The starting design was a 92-residue minibinder set against a Gfo/Idh/MocA-like oxidoreductase N-terminal domain-containing protein from a flowering plant. Every structure and binding outcome here was computed, and none was measured.

Target sequence: MANPSPPGIAILGAGIFVKTQYIPRLAEISDLVNLKAIWSRSEESAKGAVEVARKHFPGVECKWGDEGLNEIIQDTSILGVAVVIAGQTQVEMSLKMLKAGKHVLQGDFSTSLIRKECIFSCL

Starting binder: GLEERFNKVLKEIKEKGVSKIKVKKDNNLITFTFFNFSKLSDEQKKEIFLDIQKLMIILIIALNGKLTIVSVKKVDEDGEEGLQITLEAKPQ

In silico complex, binder last:
Amino acid sequence: MANPSPPGIAILGAGIFVKTQYIPRLAEISDLVNLKAIWSRSEESAKGAVEVARKHFPGVECKWGDEGLNEIIQDTSILGVAVVIAGQTQVEMSLKMLKAGKHVLQGDFSTSLIRKECIFSCL
Amino acid sequence: GLEERFNKVLKEIKEKGVSKIKVKKDNNLITFTFFNFSKLSDEQKKEIFLDIQKLMIILIIALNGKLTIVSVKKVDEDGEEGLQITLEAKPQ
């Protein structure tokens, strides 16, 4: 029998931290998870992050805007999302994803773990 | 296996300056205490948080269920300051 596919995740965010830190560290466990999509508000940013990610996750898709976000929400093969977006948008997006039934990982822990864990834990 | 991968990440965290890691499992609760965390540089803390995300991903896979953060707090244990993270696993 074929081995089961690794569970799917998406990254919400496509900034410099995602490209230089998050994707390379996630690639260290690419045999355990499948990065299915990277989302950003803009196509250009999402495309840039996808180019970095395809070296390790060849099937990763570029998603952007409200339409791309809804596609991630509705994709049942995506079990969880890493929310790597700065500022107040991170909280709103995390709540939206939790309500959609996704596991949520707040990807910029180093600058906000203590302030953000109350919101994450309440959900 | 997943246990070996999990232990490797714990070792990597210790190599980045955490003096001791305590892991306690009590029913559905998994508690990590990362000692000496407050004395680490911002860059060390950043690297360790990325490693913690790898641990959480490994746990989600191993448990095949929902994993939520119950608390994150600073503690004093064994005469050392630490960062304590408590997770709750729930079946889907």

The binder lay with its second helix across the target. At one end, its Phe49 and Leu50 rested on a patch including target Phe17, Tyr22 and Phe109, while its Glu47 and Asp51 formed salt bridges with target Arg25. Farther along, binder Met56, Ile57 and Ile61 met a hydrophobic surface around target Ile29, Leu32 and Leu105. The binder's first helix reached target Asp31 and Leu32, and its third strand lay at the edge of the interface.

Each mutant was built on the best design so far, called the template, and compared with it.

## Mutant 1: p.Ile69Leu

The substitution p.Ile69Leu made the binder much stickier toward the target in the prediction, and this mutant became the template. Ile69, on the binder's third strand, had only grazed target Phe109 and Phe120, and Leu69 made no steady contact. The binder shifted, however: its Phe37, Lys46 and Phe49 gained contacts with target Ile114, Phe109 and Phe17, respectively, while Phe49 left target Leu113. Moving the side chain's branch away from the backbone may have let the binder settle better.

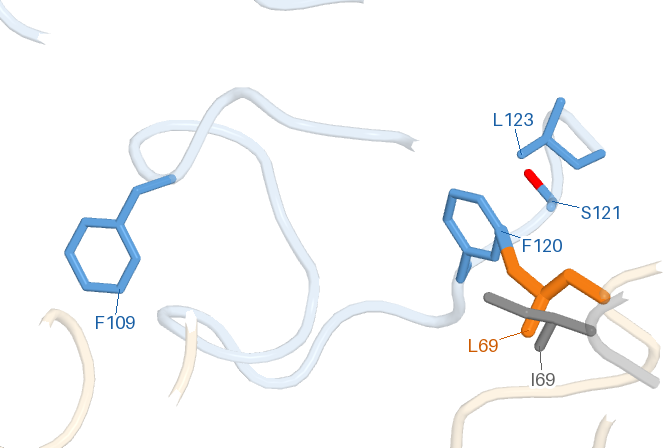
Binder p.Ile69Leu near target Phe109, Phe120, Ser121 and Leu123, with the old side chain gray, the new one orange and target residues blue. In every panel, a dashed line is a polar contact in that particular model; only those that persist from model to model count as bonds in the text.

## Mutant 2: p.Phe49Leu and p.Ile57Leu

With p.Phe49Leu and p.Ile57Leu, the complex was predicted to be far less stable, and both were dropped. The ring of binder Phe49 had spanned target Phe17, Gly107 through Phe109, Ser112 and Ile114, whereas the smaller leucine reached only Phe109 and Ile114. Along the same helix, Leu57 kept target Ile29 and Leu105 but traded Val33 for Ile9. Losing the ring's broad coverage was a plausible cause, though the two effects could not be separated.

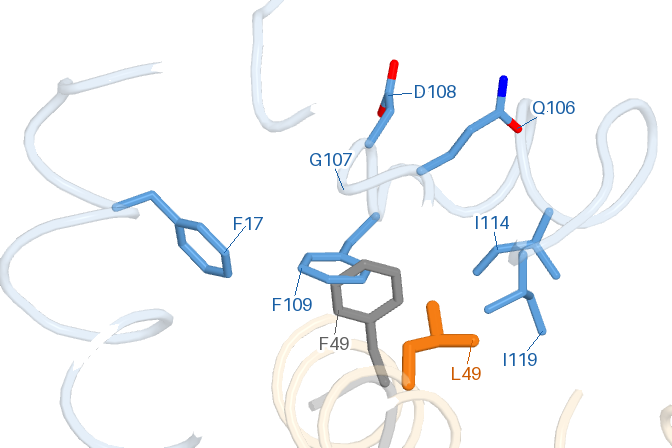
Binder p.Phe49Leu with target Phe17, Gly107, Asp108, Phe109 and Ile114.

## Mutant 3: p.Glu47Asp and p.Ile57Ala

Combining p.Glu47Asp and p.Ile57Ala reduced predicted target engagement, so the template stayed. Binder Asp47 kept the salt bridge to target Arg25 and added a backbone hydrogen bond with it. Binder Ala57 touched only target Val33, giving up Ile29 and Leu105, and the pose moved. A methyl group probably underfilled that hydrophobic space, although the aspartate may also have contributed.

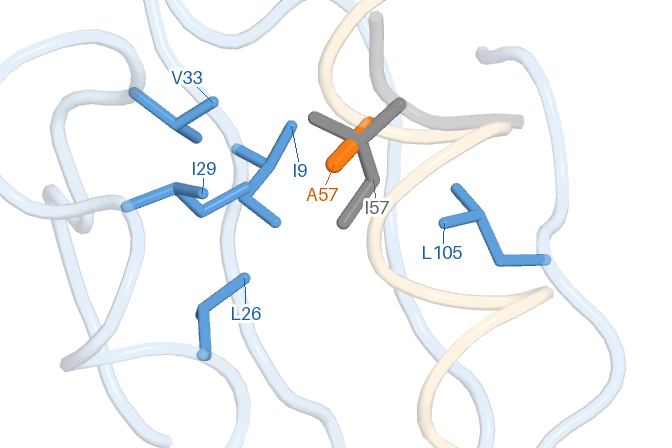
Binder p.Ile57Ala among target Ile9, Leu26, Ile29, Val33 and Leu105.

## Mutant 4: p.Phe49Asp

Against the template, p.Phe49Asp was predicted to bind worse and was set aside. Binder Asp49 hydrogen-bonded to the backbone of target Phe109 but lost the ring's contacts with target Phe17 and Ile114, and the binder shifted. The new bond apparently could not make up for lost hydrophobic packing and a negative charge placed beside target Asp108.

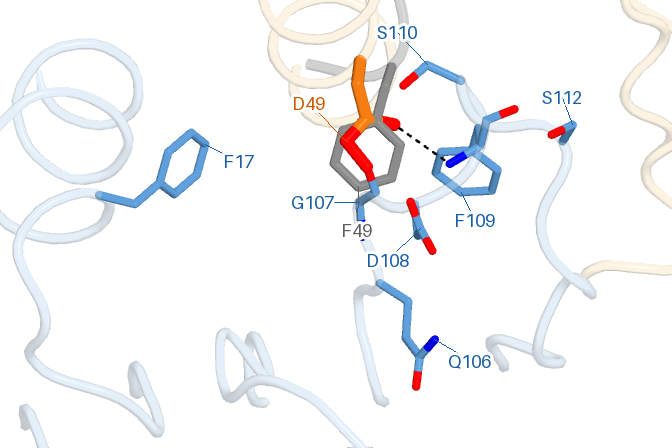
Binder p.Phe49Asp with target Phe17, Gly107, Asp108, Phe109 and Ser110.

## Mutant 5: p.Leu50Ile

Carrying p.Leu50Ile, the binder was expected to bind much less strongly, and leucine was retained. Binder Leu50 had nestled among target Phe17, Gln21, Tyr22 and Arg25. Isoleucine reached only Phe17 and Arg25, and the contacts gained in the first mutant vanished as the pose moved. Since the two residues are isomers, shape seemed to matter here as well as hydrophobicity.

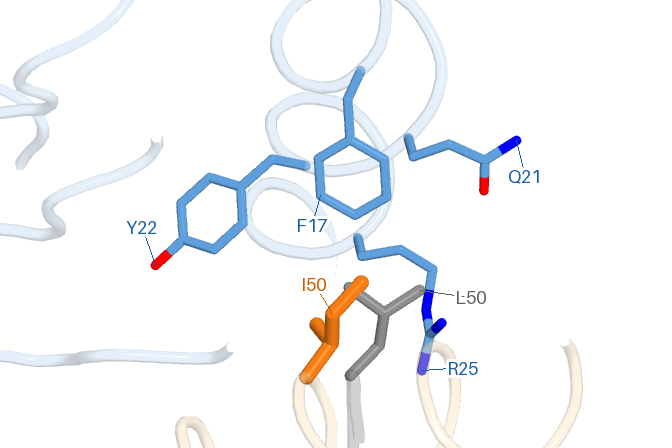
Binder p.Leu50Ile with target Phe17, Gln21, Tyr22 and Arg25.

## Mutant 6: p.Ser38Phe

In the model, p.Ser38Phe left the binder stickier toward the target, and it joined the template. Neither serine nor phenylalanine at this binder loop position touched the target steadily. Elsewhere, binder Glu47 gained a backbone hydrogen bond with target Arg25. Any benefit was presumably indirect, and the contacts did not show how it arose.

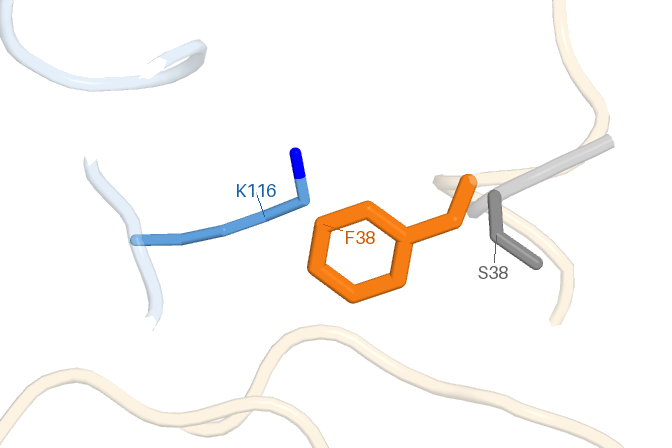
Binder p.Ser38Phe shown with target Lys116.

## Mutant 7: p.Leu50Arg

The complex was predicted to be much less stable with p.Leu50Arg, which was discarded. No reliable pose emerged, so the new contacts were unknown. Arginine would have brought a long, positive side chain into leucine's snug site beside target Arg25, probably a poor match in both shape and charge.

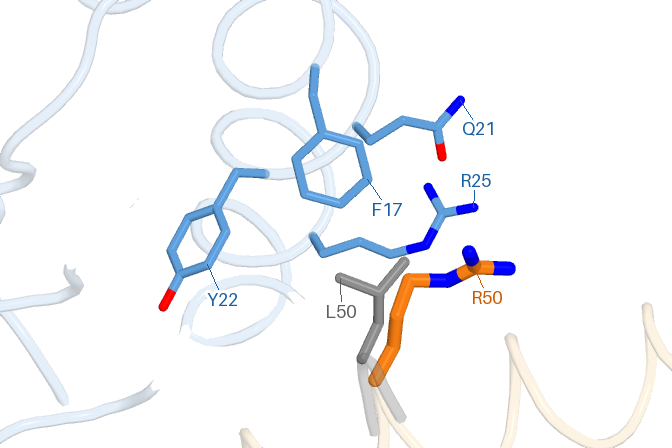
Binder p.Leu50Arg with target Phe17, Gln21, Tyr22 and Arg25.

## Mutant 8: p.Leu67Lys

Predicted engagement with p.Leu67Lys was comparable to that of the template, which stayed in place. On the binder's third strand, Leu67 had only brushed target His103, and lysine only brushed target Leu123. So peripheral a position could apparently accept a charge.

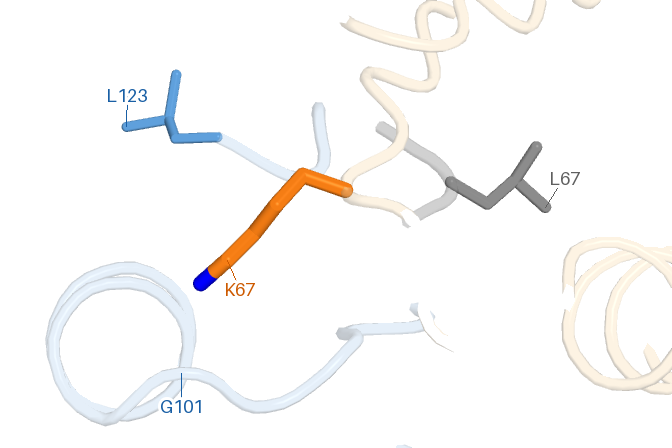
Binder p.Leu67Lys with target Gly101 and Leu123, the old binder laid onto the new pose.

## Mutant 9: p.Arg5Gln and p.Glu47Asp

Together, p.Arg5Gln and p.Glu47Asp fared worse than the template in predicted binding, and neither was kept. Binder Arg5, on the first helix, had formed a salt bridge with target Asp31 and a hydrogen bond to the backbone of target Glu28. Neutral glutamine lost both, keeping only the packing on target Leu32, while binder Asp47 preserved its links to target Arg25. That suggested the missing positive charge mattered, without clearing the aspartate.

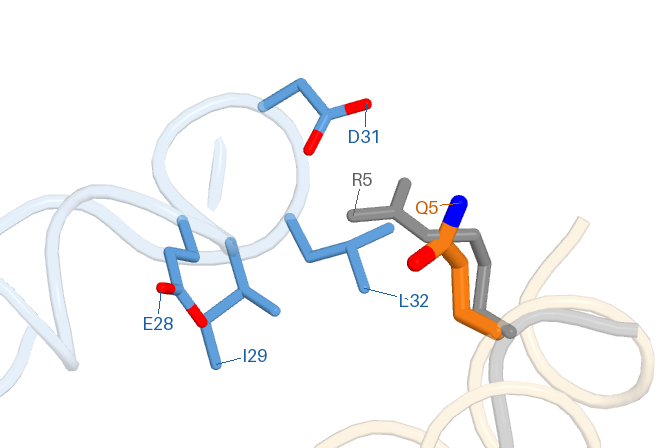
Binder p.Arg5Gln with target Glu28, Ile29, Asp31 and Leu32.

## Mutant 10: p.Glu47Tyr

With p.Glu47Tyr, the binder was modeled as binding far less strongly, so glutamate stayed. Tyrosine lay against target Gln21, abandoning both the salt bridge and the backbone hydrogen bond with target Arg25. The pose shifted, and binder Lys45 and Lys46 left target Phe109. An uncharged ring seemed a poor replacement for an acid facing arginine.

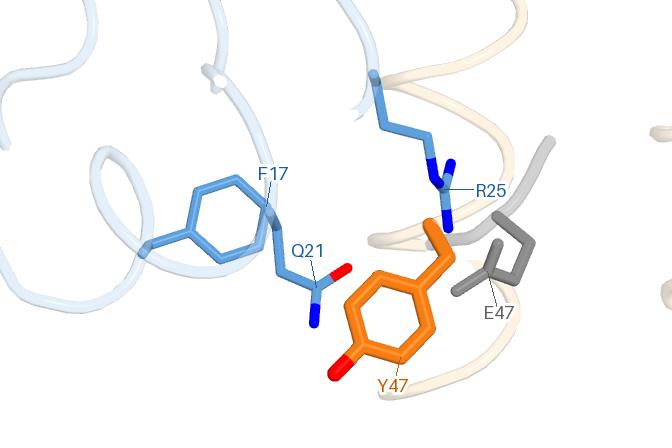
Binder p.Glu47Tyr with target Phe17, Gln21 and Arg25.

## Mutant 11: p.Leu69Ile

Restoring the original residue through p.Leu69Ile made the binder much less sticky in the prediction, and the template kept leucine. Both side chains only skimmed the target, leucine at Ser121 and Cys122, isoleucine at Cys118 through Phe120. Binder Lys45 lost target Phe109, and binder Glu47 lost its backbone hydrogen bond with target Arg25. As in the first mutant, the position appeared to act through the rest of the interface.

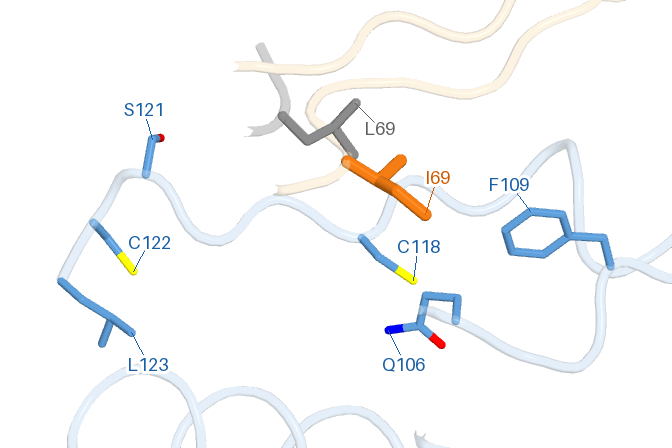
Binder p.Leu69Ile with target Phe109, Cys118, Ser121 and Cys122.

## Mutant 12: p.Gln53Asn and p.Leu69Phe

The pair p.Gln53Asn and p.Leu69Phe gave a far less stable predicted complex and was dropped. Binder Asn53 retained glutamine's hydrogen bonds to target Tyr22 and the backbone of target Gln106, while binder Phe69 just grazed target Phe120 and Ser121. The pose moved, taking binder Lys45 and Lys46 off target Phe109. Either a shorter hydrogen-bonding arm or a bulkier strand residue could have forced the shift.

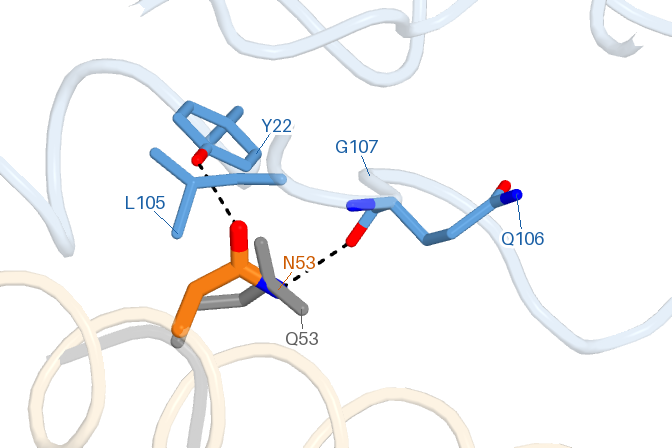
Binder p.Gln53Asn with target Tyr22, Leu105, Gln106 and Gly107.

## Mutant 13: p.Leu2Phe and p.Arg5Lys

Predicted engagement improved with p.Leu2Phe and p.Arg5Lys, and both entered the template. Binder Phe2 rested on target Leu32, as leucine had. Binder Lys5 kept arginine's contacts with target Glu28, Asp31 and Leu32 and added packing on target Ile29. Several second-helix contacts rearranged too, with binder Ile57 gaining target Ile9 and binder Leu50 losing target Gln21. Keeping the charge while adjusting the nonpolar fit may have helped, but neither substitution could be credited alone.

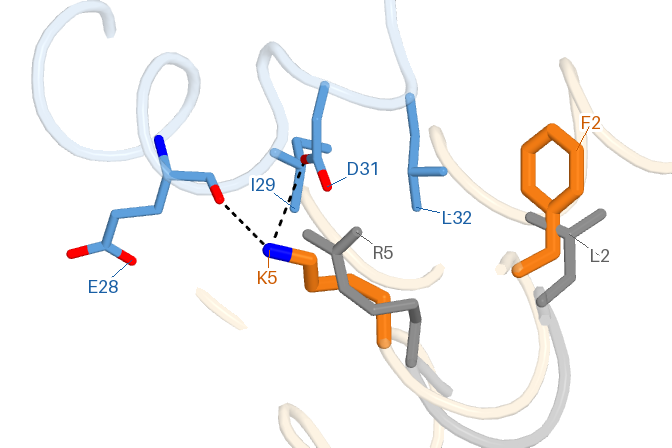
Binder p.Arg5Lys and p.Leu2Phe with target Glu28, Ile29, Asp31 and Leu32.

## Mutant 14: p.Ile52Phe

Relative to the template, p.Ile52Phe was far worse in predicted binding and was not kept. Neither side chain at this second-helix position made steady target contact. Yet binder Lys45 and Lys46 lost target Phe109, and binder Ile60 lost target Leu79. The larger ring may have disturbed the binder's own packing around its main contact helix.

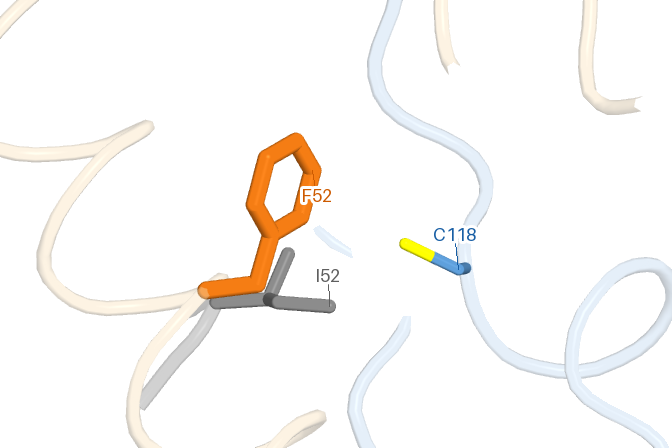
Binder p.Ile52Phe shown with target Cys118.

## Mutant 15: p.Lys46Arg

The binder with p.Lys46Arg was expected to bind about as strongly as before, leaving the template unchanged. Both side chains, early in the binder's second helix, lay against target Phe17 and Phe109. Each offers a long stalk and a positive tip, which seemed to suit these aromatic rings equally.

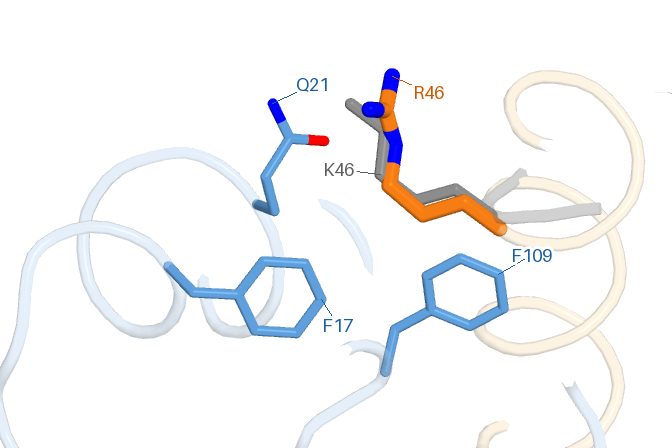
Binder p.Lys46Arg with target Phe17, Gln21 and Phe109.

## Mutant 16: p.Lys74Thr and p.Leu87Phe

Adding p.Lys74Thr and p.Leu87Phe left the binder less sticky in the model, and both were dropped. These positions, on the binder's third and fourth strands, had no steady target contact before or after. Elsewhere, binder Phe49 regained target Phe17 while binder Leu67 lost target His103, among other exchanges. The contacts offered no clear explanation.

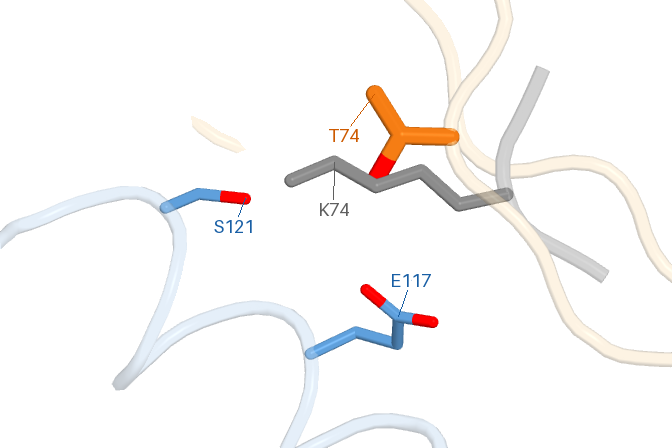
Binder p.Lys74Thr shown with target Glu117 and Ser121.

## Mutant 17: p.Glu47Asp and p.Ile61Leu

With p.Glu47Asp and p.Ile61Leu, the predicted complex was less stable, and the template stood. Binder Asp47 again held target Arg25. Late in the second helix, binder Leu61 kept target Val33 but lost Gly8, and binder Lys5 lost its hydrogen bond to the backbone of target Glu28. Leucine may have fitted less well, but every mutant containing Asp47 had fared worse, so the cause remained open.

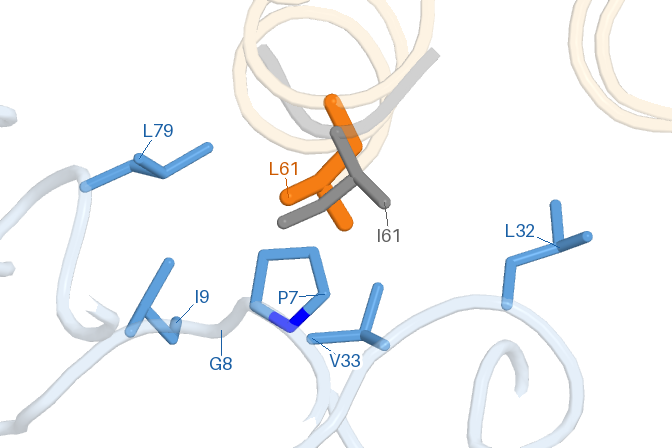
Binder p.Ile61Leu with target Pro7, Gly8, Ile9, Leu32, Val33 and Leu79.

## Mutant 18: p.Leu69Met

The substitution p.Leu69Met lowered predicted engagement and was set aside. In this template, binder Leu69 packed against target Phe120. Methionine exchanged that for a backbone hydrogen bond with target Ser121, while binder Gln53 and Ile60 lost target Leu105 and Leu79, respectively. The flexible, unbranched chain perhaps supported the pose less well than leucine.

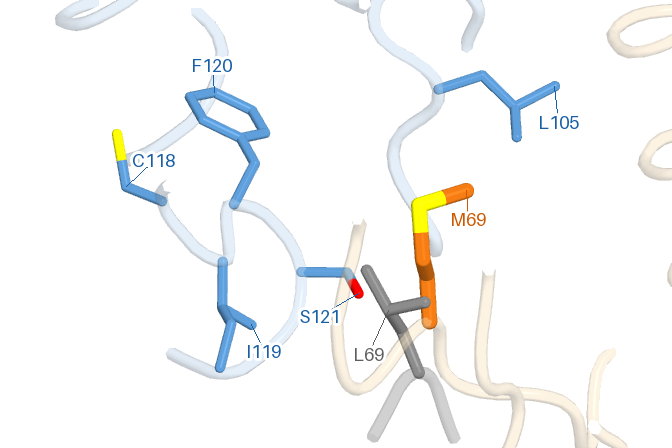
Binder p.Leu69Met with target Leu105, Cys118, Ile119, Phe120 and Ser121.

## What the predictions favor

The best design was mutant 13, carrying p.Leu2Phe, p.Arg5Lys, p.Ser38Phe and p.Ile69Leu. Its interface was modeled with confidence, and its predicted binding was far better than that of the starting design.

Final binder: GFEEKFNKVLKEIKEKGVSKIKVKKDNNLITFTFFNFFKLSDEQKKEIFLDIQKLMIILIIALNGKLTLVSVKKVDEDGEEGLQITLEAKPQ

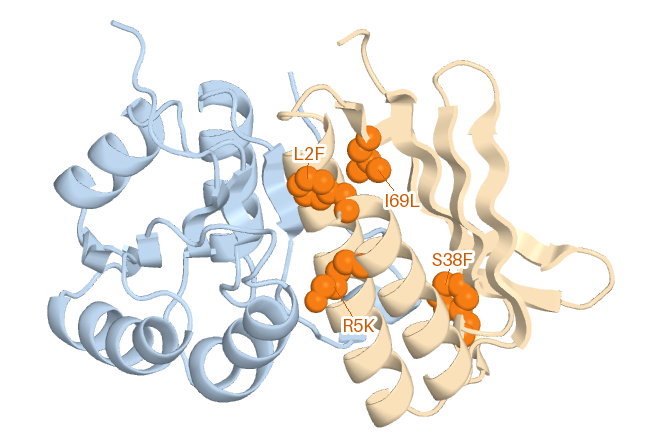
The final complex, with the target pale blue, the binder pale orange and side chains that differ from the start as orange spheres.

The binder's second helix carried most of the interface. The predictions favored an aromatic ring at binder position 49 against target Gly107 through Phe109, leucine at 50 against target Phe17 and Tyr22, and glutamate at 47 facing target Arg25. Lysine and arginine served equally at binder position 46. On evidence from paired substitutions only, they also favored binder Gln53 for hydrogen bonding to target Tyr22 and Gln106, binder Ile57 and Ile61 on the hydrophobic surface around target Val33, and a positive residue at binder position 5 beside target Asp31, best seen as Lys5 with Phe2.

Binder positions with little direct contact mattered too, with leucine preferred at 69, phenylalanine at 38 and isoleucine over phenylalanine at 52. The predictions argued against putting a charge at binder position 49 or 50, replacing the acid at 47 with a ring, and assuming that leucine and isoleucine are interchangeable.